Antibody Fv designs against Allisonella dephospho-CoA kinase

Target, dephospho-CoA kinase from Allisonella: MFIIGLTGGIGSGKSTIASWFRDWHIPVIDGDKLAREAVNPGSPVLSILADAFGKEILSEEGTLKRRQLGQIVFQDKAKLSRLNQIMHPAIWHLVESRIKACKDAGEKLAVLDMPLLIEAGWQSRVDSVWVVYVSTEVQISRVMKRDGLKRSQVMAIMQNQIPVEEKLSYADVIINNEGSEENTRRQVLQELSKISEFTWQK

Starting Fv, with heavy (HC) and light (LC) chains each numbered sequentially: VH: EVQLVESGGGLIQPGGSLRLSCAASGFTFSNYAMSWVRQAPGKGLEWVSVILTYGITFYADSVKGRFTISRDNSKNTLYLQMSSLRAEDTAVYYCARQEYRIMAYWGQGTMVTVSS VL: DIQMTQSPFTLSASVGDRVTITCRASQSIGKKLNWYQQKPGKAPKLLIYAASNLQSGVPSRFSGSESGTDFTLTISSLQPEDFATYYCQQYLTVPYTFGQGTKVEIK

The predicted pose of the binder on its target:
Amino acid sequence: MFIIGLTGGIGSGKSTIASWFRDWHIPVIDGDKLAREAVNPGSPVLSILADAFGKEILSEEGTLKRRQLGQIVFQDKAKLSRLNQIMHPAIWHLVESRIKACKDAGEKLAVLDMPLLIEAGWQSRVDSVWVVYVSTEVQISRVMKRDGLKRSQVMAIMQNQIPVEEKLSYADVIINNEGSEENTRRQVLQELSKISEFTWQK
Amino acid sequence: EVQLVESGGGLIQPGGSLRLSCAASGFTFSNYAMSWVRQAPGKGLEWVSVILTYGITFYADSVKGRFTISRDNSKNTLYLQMSSLRAEDTAVYYCARQEYRIMAYWGQGTMVTVSS
Amino acid sequence: DIQMTQSPFTLSASVGDRVTITCRASQSIGKKLNWYQQKPGKAPKLLIYAASNLQSGVPSRFSGSESGTDFTLTISSLQPEDFATYYCQQYLTVPYTFGQGTKVEIK
Repeated sequence: MFIIGLTGGIGSGKSTIASWFRDWHIPVIDGDKLAREAVNPGSPVLSILADAFGKEILSEEGTLKRRQLGQIVFQDKAKLSRLNQIMHPAIWHLVESRIKACKDAGEKLAVLDMPLLIEAGWQSRVDSVWVVYVSTEVQISRVMKRDGLKRSQVMAIMQNQIPVEEKLSYADVIINNEGSEENTRRQVLQELSKISEFTWQK
Repeated sequence: EVQLVESGGGLIQPGGSLRLSCAASGFTFSNYAMSWVRQAPGKGLEWVSVILTYGITFYADSVKGRFTISRDNSKNTLYLQMSSLRAEDTAVYYCARQEYRIMAYWGQGTMVTVSS
Repeated sequence: DIQMTQSPFTLSASVGDRVTITCRASQSIGKKLNWYQQKPGKAPKLLIYAASNLQSGVPSRFSGSESGTDFTLTISSLQPEDFATYYCQQYLTVPYTFGQGTKVEIK
């Protein structure tokens, strides 16, 4: 099975492209969804997190207080690195399970939709790395408008990500999303047509 | 057929400047990323630089700040502007067409000798 | 940077021999590895891409395989025209890096 790793910085419009893959009946493995599943109630990861960051990150029902954990690691690179060391293996285990389900269903092509694909070091675990690219200033402008955030807030979020231009050093495919939606869609369709595991009904 | 022909090599003194050209034909030049790769006499291959279809560039650390890769899509030509040349820059310089970072097509190379 | 360690540096073999050349990456690169052949005074020629895919026009006696970070180029029955230097190269990320080369000499 051929695996596309779909990534891009905040505000790049990657979710639009992921929606097109779903419309075209290509399996999409949602990395953000799996990150949430990794810390569902009853997960063994929760006790590891509590040991690392304190029991107060868990509710009395045993659910993760995501906002409180976020505050603990916000602007603290050492604590964020510790969080990632715990989370990345757990998330990848779930990704492998979803990949296996796709293979067992006879799928020839799947998309791993992972905003932090490169930050997690998973670029070598996919067959093709697709980076949805917009310039840093376009990222900032789009996120400010979409989320009602100040420029400084957007830049703080972006400091925890590899800059989008640096992500291009890992890209097998670059999808430029600075122009019209039609232009972006044409780029995606052109690149899909080059993948032998992908066949349109002709 | 794909053709890549390098030119502009020669003898230059340390600290000097030189511009290499790579003339491309037989394909739509603007659709492909292009790389420079060099080989010092009797040595192995060393990647130097790449320019992507969107004009984004990357450089090996050994040449960063001294070499500038560029392209002119209207002339189907790739360039390497070399400055502050050193003896260790002595090499045959190849241009290569990339298909998703795979260098399948190479020119025949041009020799650059940096000697006092 | 990703280092590529190639072995042996020199190999002597007879026509008809099975030849294997190995390359080890300093970290996981998946299947993002090429093999090139270079004859004296000539540009490199791509043989294998993505670890195991034979480039168009390359004889079927050439094959590539991988296990973890170890990559192997195999020539099933060496021919006189296979006398050359062979390079592996990773393309996971820039800088793209090559092995030191393996010179195959006819015994």

Structures and outcomes are computed rather than measured, with each swap's effect inferred from how a prediction model rates the interface.

Mutant 1. HC leucine 52 to methionine changes a CDR-H2 residue that only grazes target Ile174. The mutant scores above the starting design and becomes the reference. Methionine settles against Ile174, and backbone hydrogen bonds appear from HC Asn31 to target Lys194 and LC Val94 to target Ser169. The longer, flexible side chain probably reaches this hydrophobic strand residue better.

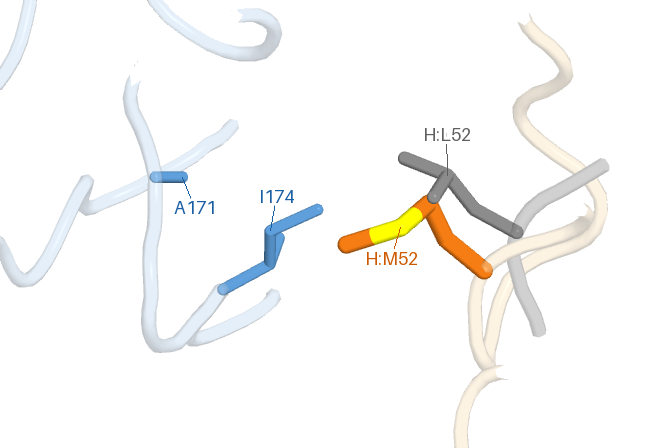
HC leucine 52 to methionine near target Ala171 and Ile174, with the old side chain gray, the new orange and target residues blue. In every panel, a dashed line is a polar contact in that particular model; only those that persist from model to model count as bonds in the text.

Mutant 2. LC threonine 93 to asparagine replaces a CDR-L3 residue that hydrogen-bonds to target Ser169, backbone included, and touches Tyr170. Predicted binding is far weaker than the reference's, with no reliable placement on the target. Threonine's short, branched shape may position its hydroxyl in a way asparagine cannot copy.

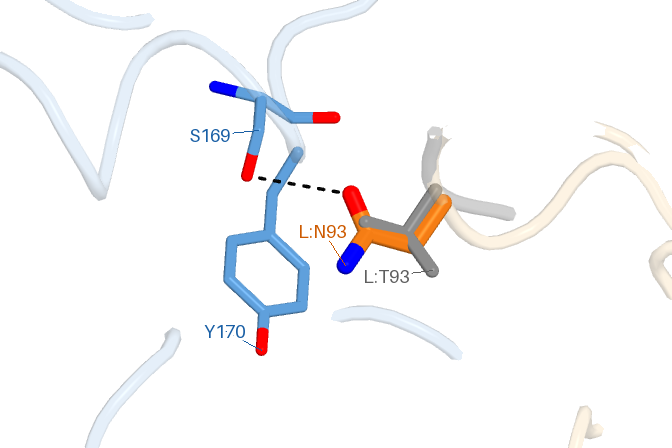
LC threonine 93 to asparagine, with target Ser169 and Tyr170.

Mutant 3. LC isoleucine 29 to serine alters a CDR-L1 residue that just brushes target Ser124. It scores far below the reference, and the model cannot dock it convincingly. So faint a contact does not explain this; isoleucine may support the loop from within.

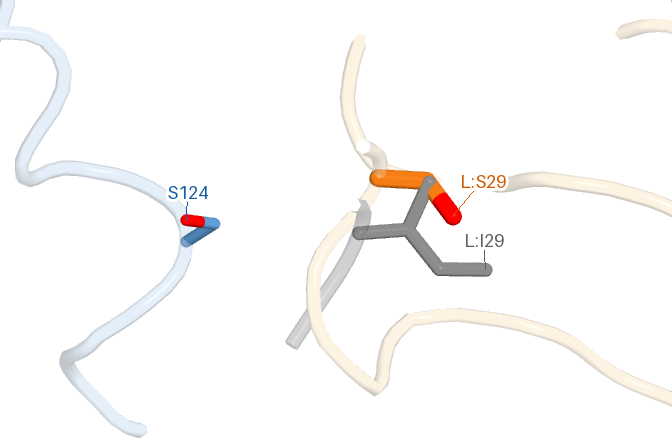
LC isoleucine 29 to serine, with target Ser124.

Mutant 4. Three HC swaps come together: methionine 52 to aspartate, isoleucine 56 to valine and tyrosine 100 to arginine. Met52 touches target Ile174, and Ile56 touches Leu168 and Ile174. Tyr100, in CDR-H3, lies against target Asp172, Val173, Lys194 and Ile195 and hydrogen-bonds to the Glu191 backbone. The combination is predicted to bind much more weakly, and its orientation is uncertain. Charges beside hydrophobic residues are a plausible cause, but no swap is isolated.

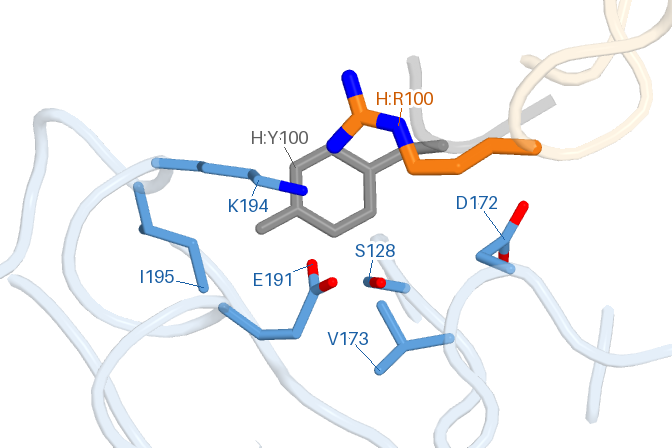
HC tyrosine 100 to arginine, with target Asp172, Val173, Glu191, Lys194 and Ile195.

Mutant 5. HC phenylalanine 58 to tryptophan enlarges a CDR-H2 ring resting on the target helix at Leu168 and Ser169. The result falls far below the reference, without a dependable structure. There may be no room for the wider ring.

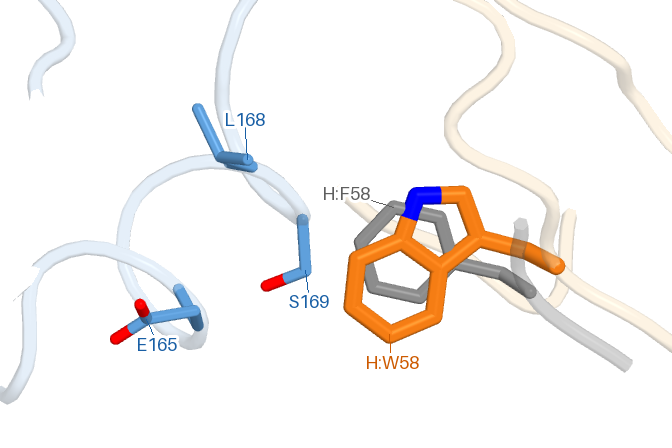
HC phenylalanine 58 to tryptophan, with target Glu165, Leu168 and Ser169.

Mutant 6. HC isoleucine 56 to asparagine makes the contact with target Leu168 and Ile174 polar. This mutant is predicted to bind more weakly. Asparagine keeps only Ile174, and nearby HC Tyr54 loses target Asn176 and its hydrogen bond to Gln187. Hydrophobic bulk here probably helps seat CDR-H2.

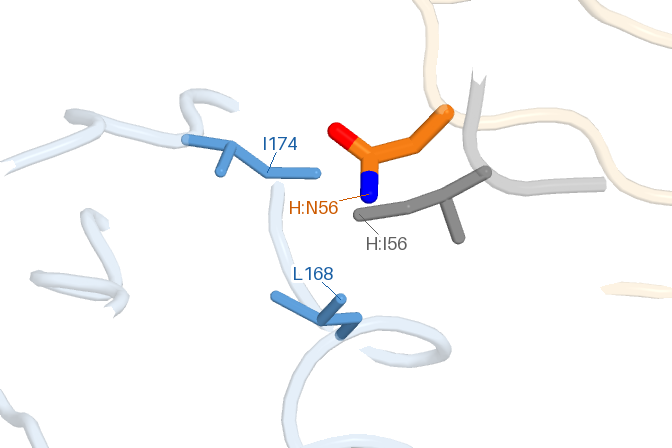
HC isoleucine 56 to asparagine, with target Leu168 and Ile174.

Mutant 7. HC tyrosine 54 to arginine and tyrosine 100 to arginine join LC lysine 32 to tyrosine. Tyr54 meets target Asn176 and Gln187, Tyr100 lies between target Asp172 and Ile195, and Lys32 forms a salt bridge with target Asp172 and a hydrogen bond to the Asp127 backbone. The mutant scores far below the reference and has no trustworthy binding mode. With three anchors changed at once, the loss cannot be apportioned.

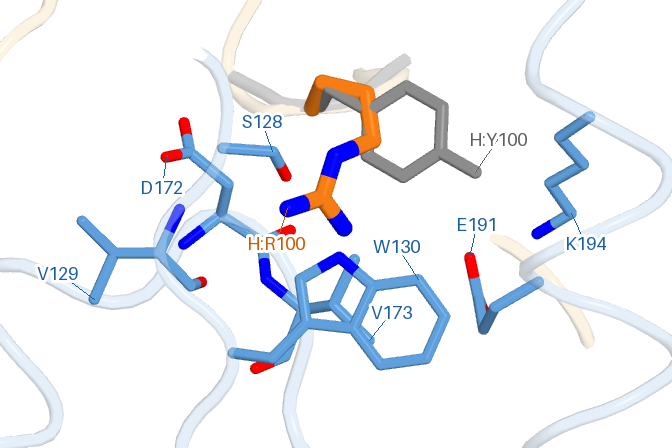
HC tyrosine 100 to arginine, overlaid on the earlier design's pose, with target Asp172, Val173, Glu191 and Lys194.

Mutant 8. HC tyrosine 100 to lysine alone replaces the ring beside target Val173, Lys194 and Ile195. Much weaker binding is predicted, and the model finds no convincing complex. Despite the acidic residues nearby, this site seems to favor a broad ring over a positive charge, consistent with both arginine-bearing mutants.

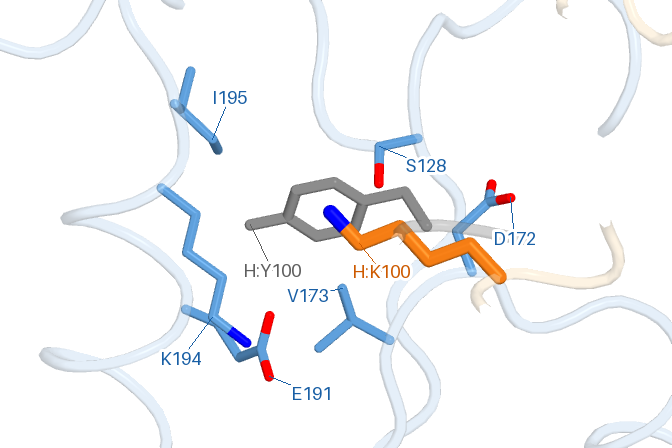
HC tyrosine 100 to lysine, with target Asp172, Val173, Glu191, Lys194 and Ile195.

Mutant 9. LC lysine 32 to threonine changes the CDR-L1 partner of target Asp172 and the Asp127 backbone. It lands far below the reference, with its position unresolved. Threonine, like the earlier tyrosine, cannot form the salt bridge, which suggests that the charge matters.

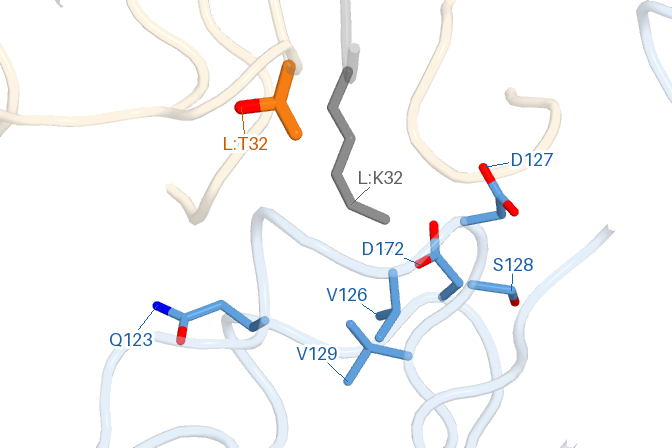
LC lysine 32 to threonine, with target Val126, Asp127 and Asp172.

Mutant 10. LC asparagine 53 to aspartate adds a charge in CDR-L2, where the old residue has no consistent target contact. The mutant scores about level with the reference and is not kept. Aspartate forms a salt bridge with target Lys202, but an exposed pairing at the chain's end probably adds little.

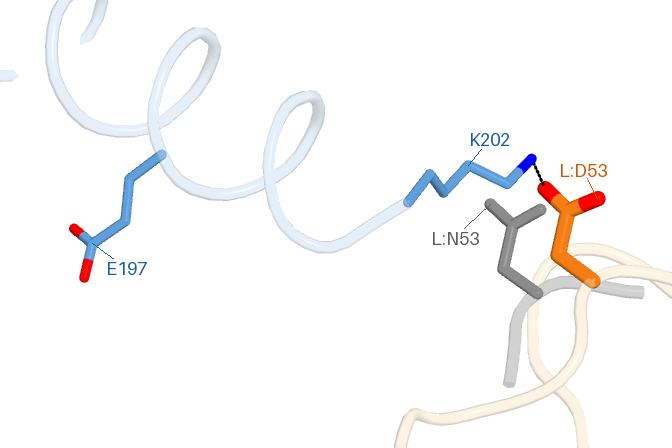
LC asparagine 53 to aspartate, with target Glu197 and Lys202.

Mutant 11. HC threonine 28 to aspartate, alanine 33 to tyrosine and threonine 53 to tyrosine change three CDR-H1 and CDR-H2 residues, none in steady contact with the target. The trio is predicted to bind more tightly and becomes the reference. Tyr33 hydrogen-bonds to the target Ile174 backbone and Tyr53 to target Glu191 and Lys194, while HC Tyr54 gains contact with Ile174. Asp28 stays unengaged. The rings plausibly span gaps, though no swap can be credited alone.

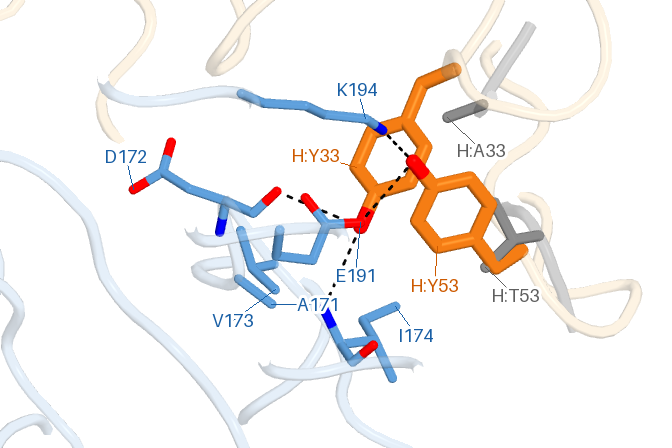
HC alanine 33 to tyrosine and threonine 53 to tyrosine, with target Ile174, Glu191 and Lys194.

Mutant 12. HC tyrosine 54 to arginine, now alone, replaces a ring that touches target Ile174 and Asn176 and hydrogen-bonds to Gln187. It scores below the reference. Arginine retains only Asn176, although HC Tyr100 picks up target Ser128. Tyrosine likely suits this mixed surface by offering both a hydrophobic face and a hydroxyl.

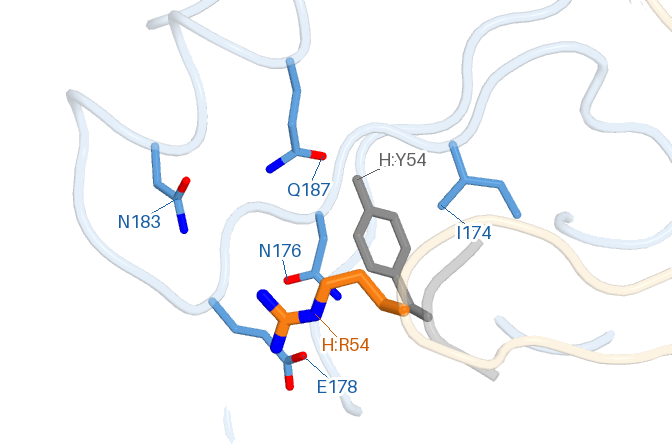
HC tyrosine 54 to arginine, with target Ile174, Asn176 and Gln187.

Mutant 13. The HC swaps are asparagine 31 to alanine, isoleucine 56 to valine and tyrosine 105 to valine. Asn31 bonds through its backbone to target Lys194, Ile56 touches target Leu168 and Ile174, and Tyr105 has no regular partner on the target. Together they are predicted to bind more weakly. All those contacts survive, leaving the decline unexplained.

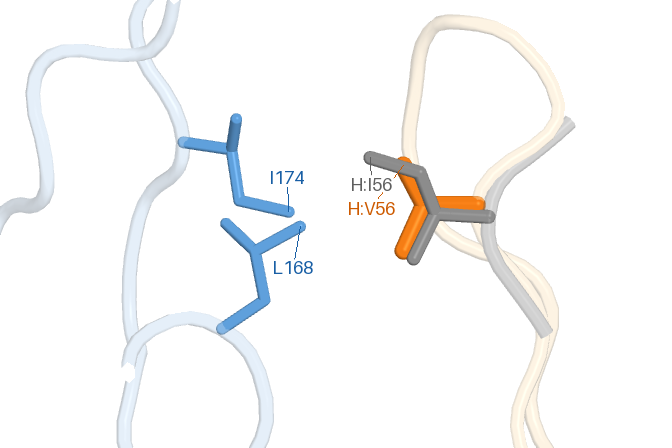
HC isoleucine 56 to valine, with target Leu168 and Ile174.

Mutant 14. HC tyrosine 33 to phenylalanine removes the hydroxyl from a residue hydrogen-bonded to the target Ile174 backbone. Scoring above the reference, this mutant takes its place. The ring now rests against target Asp172 and Ile174. Close packing appears to be worth more here than the hydrogen bond.

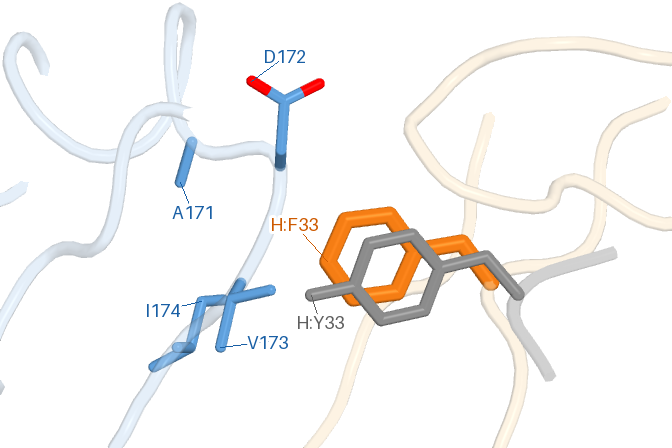
HC tyrosine 33 to phenylalanine, with target Asp172 and Ile174.

Mutant 15. HC tyrosine 54 to arginine and isoleucine 56 to valine accompany LC proline 95 to arginine. Tyr54 engages target Ile174, Asn176 and Gln187, Ile56 touches target Leu168, and Pro95 in CDR-L3 makes no lasting contact. Predicted binding is far weaker, with no credible docking. Arg54 was unfavorable alone, and the other swaps may compound it.

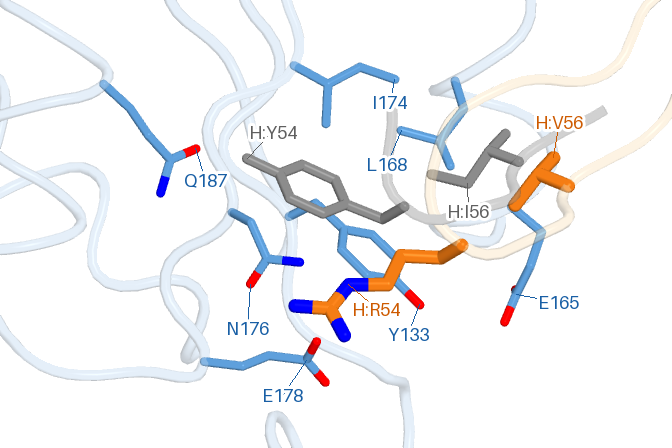
HC tyrosine 54 to arginine and isoleucine 56 to valine, with target Leu168, Ile174, Asn176 and Gln187.

Mutant 16. HC isoleucine 102 to phenylalanine changes a CDR-H3 residue lying against target Phe198. It is predicted to bind more tightly and is carried forward as the reference. Phe102 has no steady target contact, HC Tyr100 also leaves Phe198, and LC Lys32 gains a hydrogen bond to the target Gln123 backbone. The benefit may be indirect, through loop shape or packing between the antibody chains.

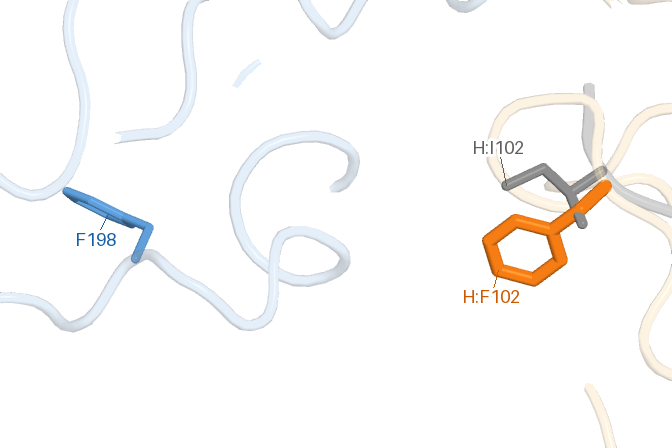
HC isoleucine 102 to phenylalanine, with target Phe198.

Mutant 17. HC isoleucine 56 to valine comes with LC leucine 92 to isoleucine and proline 95 to arginine. Ile56 touches target Leu168, Leu92 touches target Gln123 and Ser124, and Pro95 has no stable contact. The mutant scores below the reference. Val56 and Ile92 keep those partners and Arg95 finds none, but hydrogen bonds vanish from HC Tyr53 to target Lys194 and LC Thr93 to target Ser169. Losing proline may loosen CDR-L3, though that swap is never tested alone.

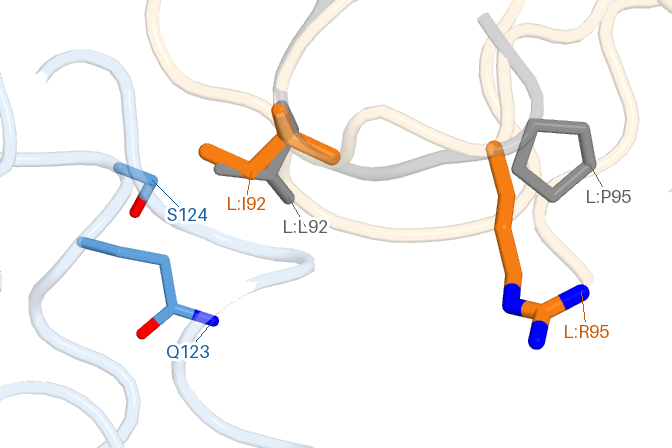
LC leucine 92 to isoleucine and proline 95 to arginine, with target Gln123 and Ser124.

Mutant 16 is the best design overall and scores far above the start, with a confidently modelled interface. It carries Asp28, Phe33, Met52, Tyr53 and Phe102 in HC, with LC unchanged.

Its sequence is: VH: EVQLVESGGGLIQPGGSLRLSCAASGFDFSNYFMSWVRQAPGKGLEWVSVIMYYGITFYADSVKGRFTISRDNSKNTLYLQMSSLRAEDTAVYYCARQEYRFMAYWGQGTMVTVSS VL: DIQMTQSPFTLSASVGDRVTITCRASQSIGKKLNWYQQKPGKAPKLLIYAASNLQSGVPSRFSGSESGTDFTLTISSLQPEDFATYYCQQYLTVPYTFGQGTKVEIK

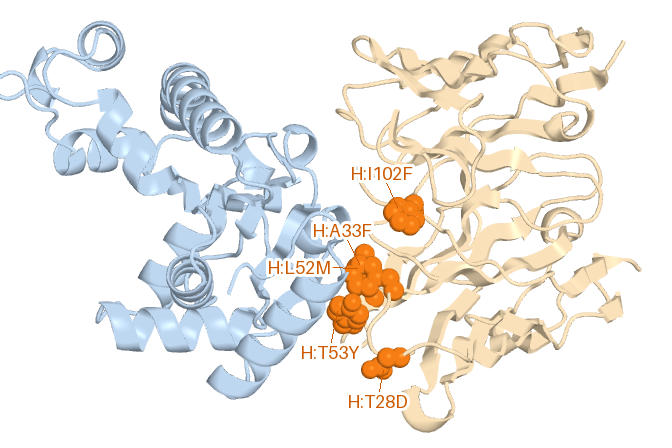
The whole final complex, with the target pale blue, the binder pale orange and side chains differing from the start as orange spheres.

The predictions favor hydrophobic cover for target Ile174 and Leu168, supplied by HC Phe33, Met52, Ile56 and Phe58. Along the target helix bearing Gln187, Glu191 and Lys194, and at adjoining Ile195, they favor tyrosines that both pack and hydrogen-bond, at HC 53, 54 and 100. Target Asp172 takes positive partners, LC Lys32 and HC Arg101, although the latter is never varied. Target Ser169 is best met by the small hydroxyl side chain of LC Thr93 and the backbone of LC Val94.

The predictions argue against positive charges at HC 54 or 100, a polar residue at HC 56, tryptophan at HC 58, and losing LC Ile29, Lys32 or Thr93. Valine at HC 56 appears only in lower-scoring combinations, so its own effect is unresolved. A salt bridge to target Lys202 brings no clear predicted gain.